# Side-chain changes in a nanobody against a peptidyl-prolyl cis-trans isomerase

Target, a peptidyl-prolyl cis-trans isomerase: MAGRVEAGAVVTIAYELRDADGALLDDEGASVAYLHGGHGGLFPKVEAALEGAGVGHELTLTLEPEDAFGDYDATLLRVESRDAFPEVLTEGMRFEGVPGDETQEGDGRIYTVTGIADEQVVVDGNHPLAGERLWFRCRVTDVRPATADEIRHGHAHGEHAPEDEAQDVDDDRR

Starting nanobody, numbered sequentially along its chain: DVQLQASGGGSVQAGGSLRLSCVASQNIFLKYLVGWYRQVPGSQRERVALIHLLTTTYAGSVEGRFTISRDNAKNSIYLQMNNLKPEDSAVYYCRAEGQDNYWGQGTQVTVSS

All structures, and every gain, loss or lack of change in binding, were computed rather than measured.

## 1. F29→P and L33→Y

Both changes lay in the nanobody's CDR1, where F29 only grazed target D26 and L33 rested against target P128. The variant was expected to be a much weaker binder than its parent, the starting design, which was kept.

It could not be placed reliably on the target. Proline may have distorted the loop, or tyrosine may have been too large for its site.

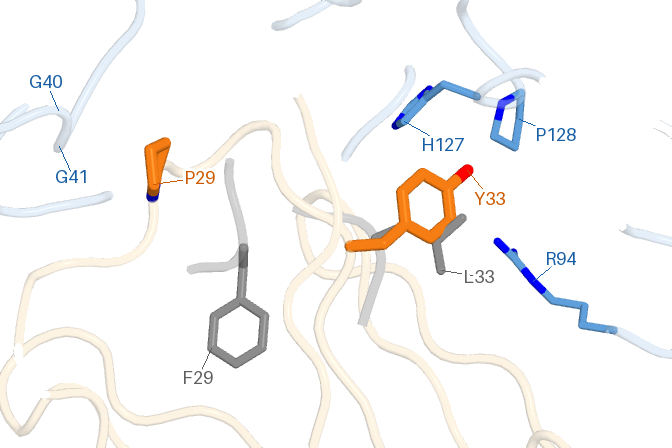
L33→Y and F29→P near target G40, G41, R94, H127 and P128, with old side chains gray, new ones orange and target residues blue. In every panel, a dashed line is a polar contact in that particular model; the text follows the consensus of the predictions, so the two can differ.

## 2. Q26→L and H52→L

In the parent, Q26 of CDR1 lay against target H155, and H52 of CDR2 against target P128 and L129. With leucine at both positions, the modelled interaction got weaker, and the changes were dropped.

The leucines kept those contacts, and L52 also reached target H127, so the contacts did not explain the decline.

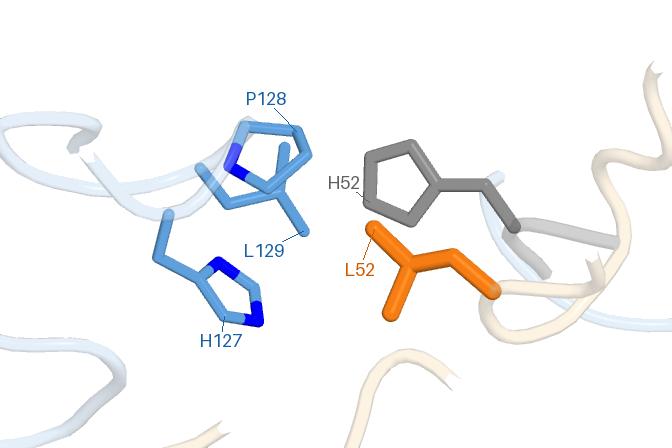
H52→L beside target H127, P128 and L129.

## 3. N27→D and E97→K

The nanobody's N27, in CDR1, touched target V32, while E97, in CDR3, formed a salt bridge with target R94. This variant was expected to be a far weaker binder and was discarded.

No dependable binding arrangement emerged. Lysine could have turned attraction to target R94 into repulsion, and aspartate could have put a charge against a nonpolar valine. Either might have been responsible.

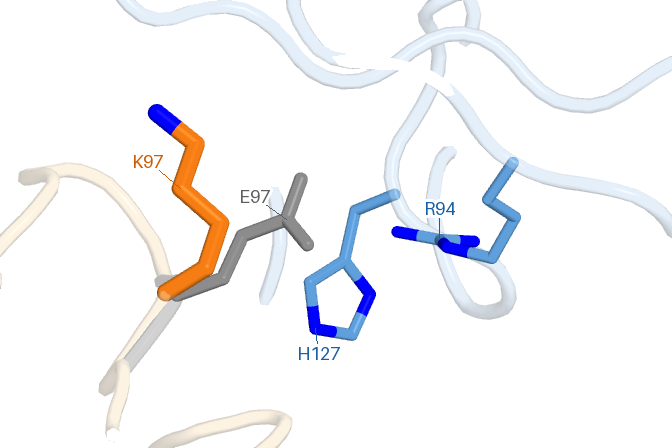
E97→K near target R94 and H127, with the variant laid onto the parent's pose.

## 4. K31→L

K31, in CDR1, hydrogen-bonded to the backbone of target G40 and leaned on target L42 and F43. The modelled interaction got stronger with leucine, and this variant became the parent.

L31 gave up the hydrogen bond but nestled against target G41, L42 and F43. The nanobody's H52 also traded target P128 for F69. Burying a charged amine is costly, so leucine probably suited this hydrophobic patch better than lysine had, even without the bond.

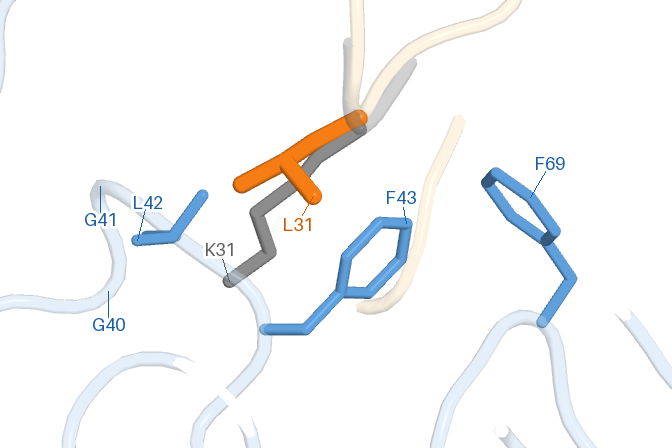
K31→L among target G40, G41, L42, F43 and F69.

## 5. N101→F

N101, in CDR3, had no lasting contact with the target. Phenylalanine left the modelled interaction about as strong as before and was not adopted.

The new ring touched target G108, but the nanobody's H52 lost target F69, and its R95 came close to the similarly charged target R94. These may have offset any benefit from the added contact.

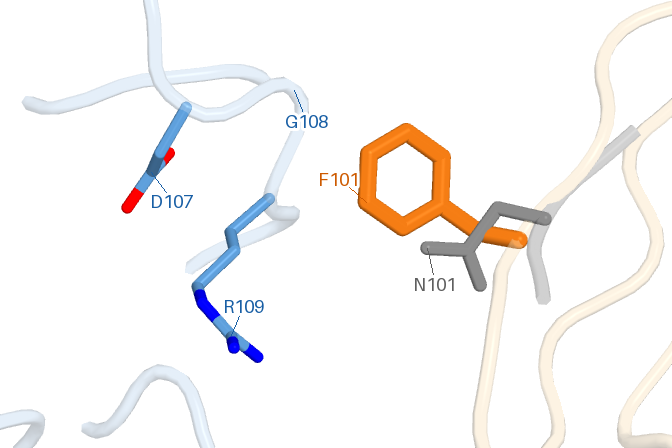
N101→F near target D107, G108 and R109.

## 6. L33→A and L53→Y

The parent's L33 met target P128, and L53, in CDR2, sat against target L17, L25 and D26. Changing both gave a variant expected to be a weaker binder, so the leucines stayed.

A33 made no steady contact. Y53 kept leucine's partners and extended to target F69 and L129, while the nanobody's Y37 and L50 lost their hold on target R94. Trimming position 33 may have cost more than the ring gained, or the ring itself may have been a poor fit.

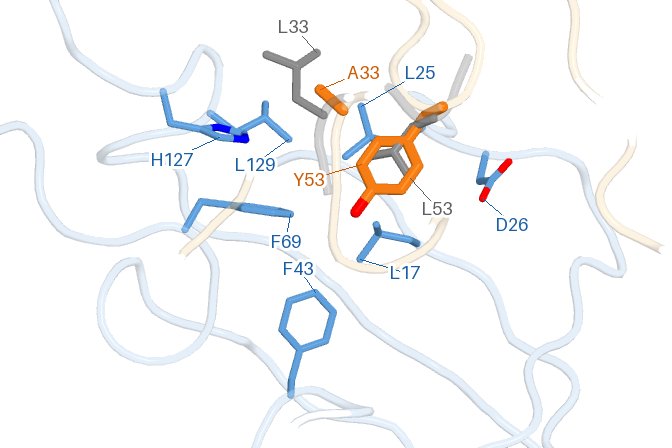
L53→Y and L33→A with target L17, L25, D26, F43, F69, H127 and L129.

## 7. L30→F and L54→W

L30, in CDR1, lay against the target aromatics Y15, F43 and F136. L54, in CDR2, ran along target L24 through D27 and shared a backbone hydrogen bond with target L25. The modelled interaction got much weaker, and neither change was retained.

The variant had no trustworthy pose. Both replacements preserved hydrophobic character but added bulk, suggesting that at least one site lacked room.

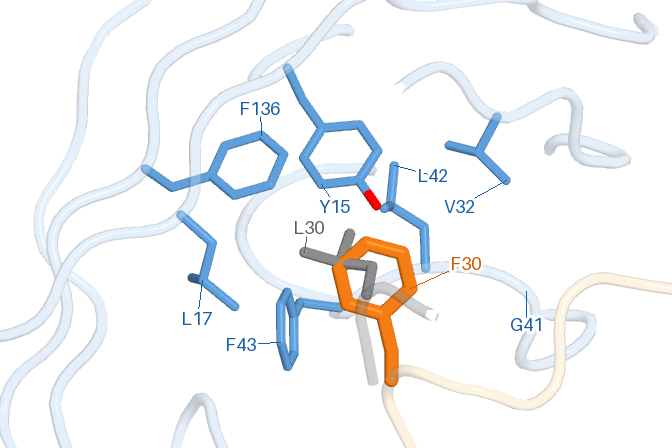
L30→F among target Y15, L17, V32, L42, F43 and F136.

## 8. L53→V

This change shortened the CDR2 leucine that touched target L17, L25 and D26. The variant was expected to be a weaker binder, and the parent stood.

Valine still met target L25 and D26 but no longer reached L17. The neighbouring nanobody residue L54 lost both its side-chain contact and its backbone hydrogen bond with target L25, and H52 lost target F69. Leucine's reach and shape apparently helped seat this whole stretch of CDR2.

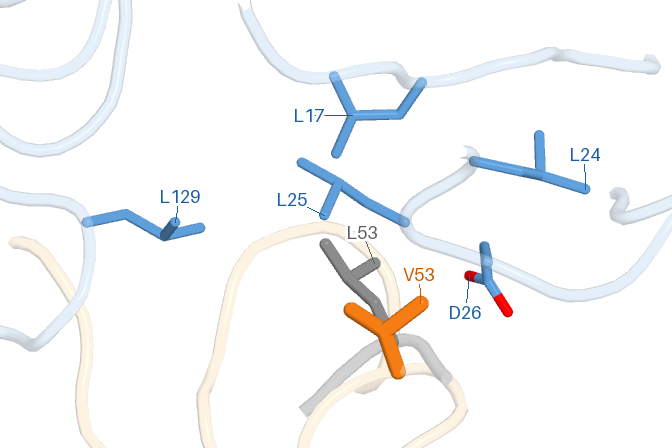
L53→V beside target L17, L24, L25, D26 and L129.

## 9. H52→Y and L54→V

In CDR2, H52 contacted target F69 and L129, while L54 followed target L24 through D27. The modelled interaction was essentially unchanged, so the parent was kept.

Y52 lay against target P128 and L129. V54 lost target L24 but preserved the backbone hydrogen bond to target L25, and framework residue R45 lost its backbone bond to target E96. Position 54 may have depended more on backbone pairing than on side-chain length, although the two changes could have cancelled out.

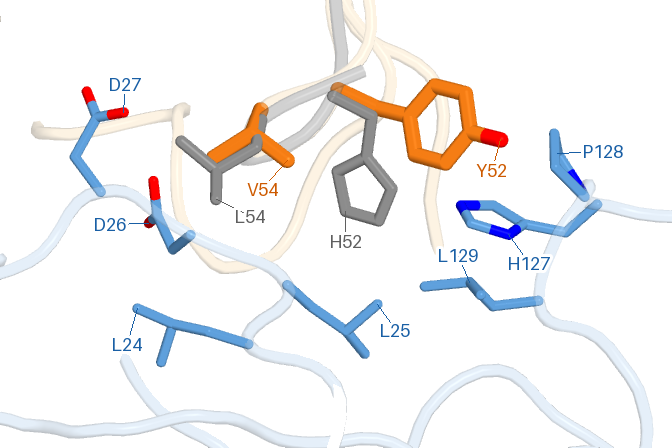
L54→V and H52→Y with target L24 through D27 and H127 through L129.

## 10. Q26→T and N27→Y

These CDR1 neighbours touched target H155 and V32, respectively. The variant was expected to be a stronger binder and became the parent, carrying L31 forward.

T26 stayed against target H155 and added a hydrogen bond to the backbone of target A156. Y27 kept target V32 while both contacting and hydrogen-bonding to target Y15. The nanobody shifted: its S25 side chain bonded to target H155, and its L33 and H52 reached target H127. Meanwhile, Y37 lost its hydrogen bond to target R94, and R45 its backbone bond and salt bridge with target E96.

Each new side chain combined a hydroxyl with nonpolar surface, which plausibly anchored CDR1 well enough to outweigh those framework losses. Their separate contributions remained unknown.

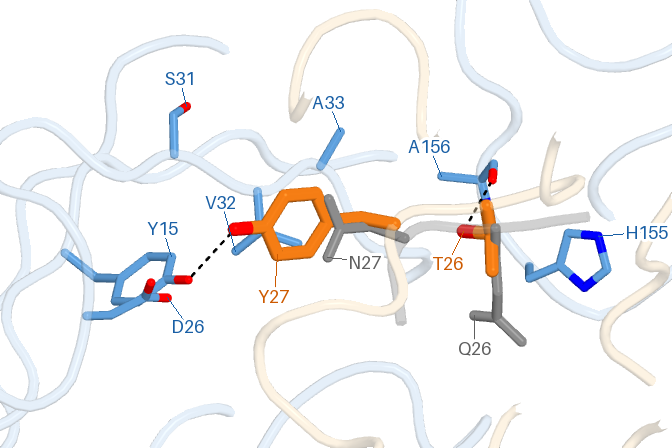
N27→Y and Q26→T with target Y15, V32, H155 and A156.

## 11. L31→W

The parent's L31 occupied the patch formed by target G41, L42 and F43. With tryptophan there, the modelled interaction got far weaker, and leucine was retained.

W31 hydrogen-bonded to the backbone of target G41 and touched target L42, F43 and F136. However, the nanobody moved, its T26 losing the bond to target A156 and its L30 leaving target F43. New polar contacts, including a salt bridge from E97 to target R94, evidently did not compensate. The large ring probably fitted only by displacing the rest of CDR1.

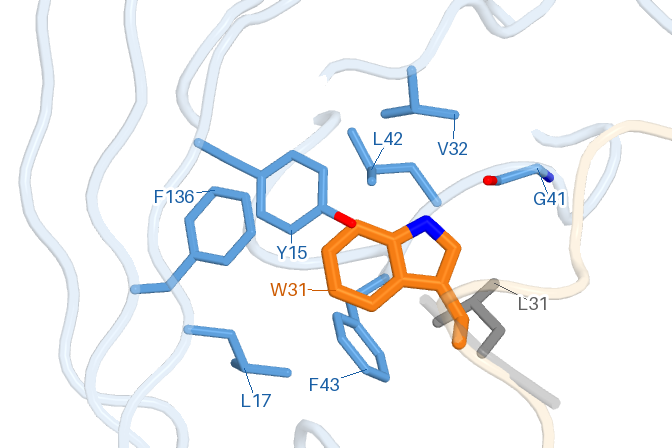
L31→W among target Y15, L17, V32, G41, L42, F43 and F136.

## 12. R95→Q

R95, in CDR3, donated a hydrogen bond to the backbone of target G108. The glutamine variant was expected to bind about as well as the parent and was not carried forward.

Q95 had no persistent partner. Elsewhere, the nanobody's V23 gained target H160, H52 lost target H127, and R70 lost its salt bridge to target D27. The arginine's hydrogen bond therefore seemed dispensable.

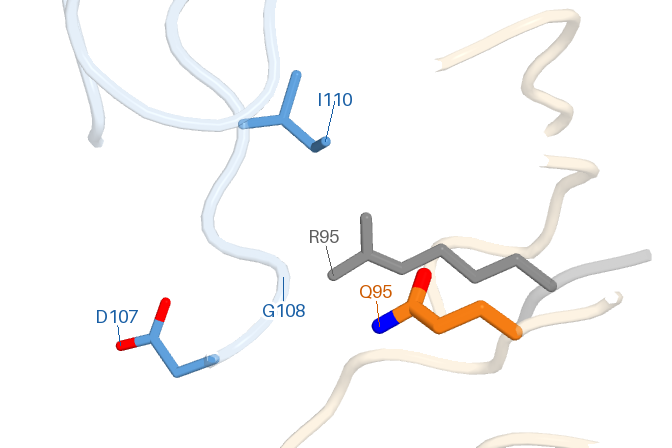
R95→Q near target D107, G108 and I110.

## 13. L31→P and R95→Y

The nanobody's L31 rested on target G41, L42 and F43, and its R95 bonded to target G108. This pair of changes made the modelled interaction much weaker and was set aside.

The pose shifted, putting P31 against target L17 and F69 and Y95 against target I110. The nanobody's F29 took over the contact with target L42, while S25 and T26 left target H155. Proline restricts the backbone and may have reshaped CDR1, though a contribution from tyrosine could not be excluded.

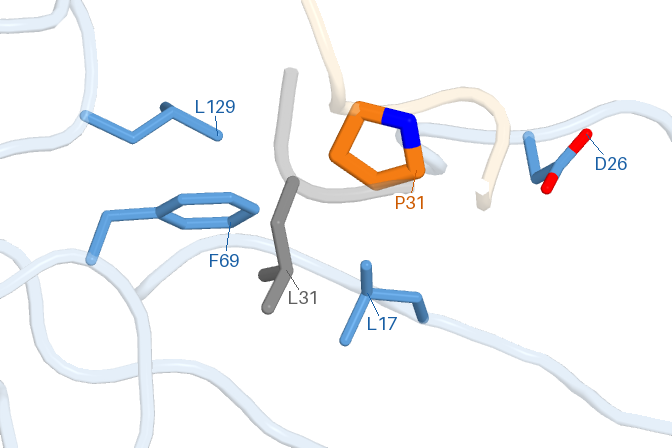
L31→P with target L17, D26, F69 and L129, the parent laid onto the variant's pose.

## 14. T26→M and Y27→I

In the parent, T26 touched target H155 and bonded to target A156, while Y27 engaged target Y15 and V32. The variant was expected to be a much weaker binder, so threonine and tyrosine remained.

M26 kept only target H155, and I27 made no steady contact. The nanobody shifted, its S25 leaving target H155 and its L33 leaving target H127. Neither new side chain had a hydroxyl, suggesting that hydrophobicity alone could not hold this end of the loop.

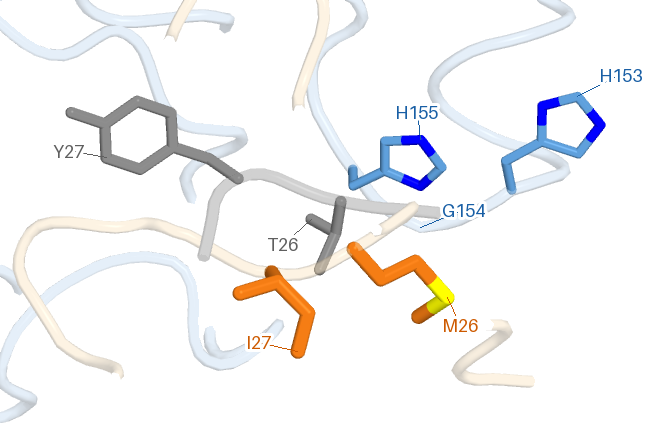
T26→M and Y27→I near target H153, G154 and H155, the parent laid onto the variant's pose.

## 15. L30→F and L53→Q

The parent's L30 met target Y15 and F43, and its L53 met target L17, L25 and D26. The modelled interaction got far weaker, and both leucines were kept.

No convincing complex was predicted. Phenylalanine may have crowded its aromatic neighbours, or glutamine may have been too polar for the target's leucines. L30→F had also appeared in variant 7, making it suspect, but it was never tried alone.

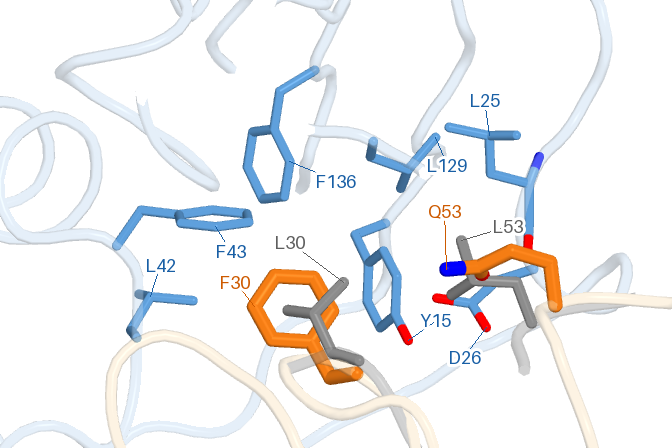
L30→F and L53→Q with target Y15, L25, D26, L42, F43, L129 and F136.

## The resulting design

Variant 10 was the best overall, carrying Q26→T, N27→Y and K31→L. It was expected to be a much stronger binder than the starting nanobody, although its predicted interface was only moderately certain.

Its sequence: DVQLQASGGGSVQAGGSLRLSCVASTYIFLLYLVGWYRQVPGSQRERVALIHLLTTTYAGSVEGRFTISRDNAKNSIYLQMNNLKPEDSAVYYCRAEGQDNYWGQGTQVTVSS

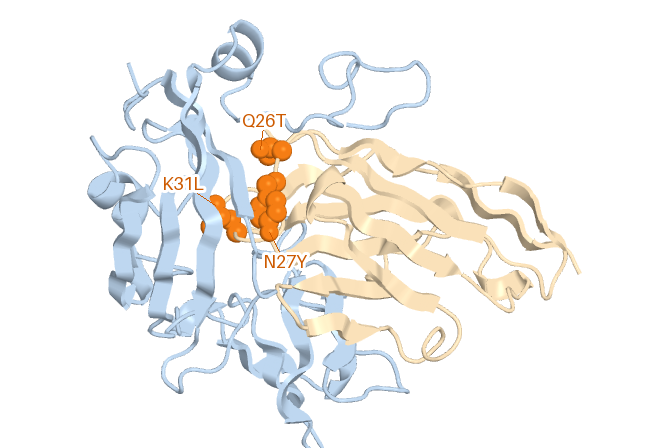
The whole final complex, with the target pale blue, the nanobody pale orange and side chains that differ from the start as orange spheres.

## What this target wants from a binder

The predictions favored an interface carried mainly by CDR1 and CDR2. The clearest preferences, each supported by single changes, were for leucine at nanobody position 31, against target G41, L42 and F43, and at position 53, against target L17, L25 and D26. They also favored a pair of hydroxyl-bearing residues: threonine at 26 to bond with the backbone of target A156, and tyrosine at 27 to engage target Y15 and V32.

Leucine remained the best-supported choice at nanobody positions 30 and 33, though neither was changed alone. Position 54 paired its backbone with target L25 and tolerated valine alongside tyrosine at 52. CDR3 positions 95 and 101 made little predicted difference when changed singly.

The predictions argued against lysine or tryptophan at 31, valine at 53, and a purely hydrophobic pair at 26 and 27. Paired changes also cast doubt on proline in CDR1, bulky rings at 30 or 54, and added positive charge near target R94. Overall, they favored side chains that fitted their own sites while leaving neighbouring contacts intact.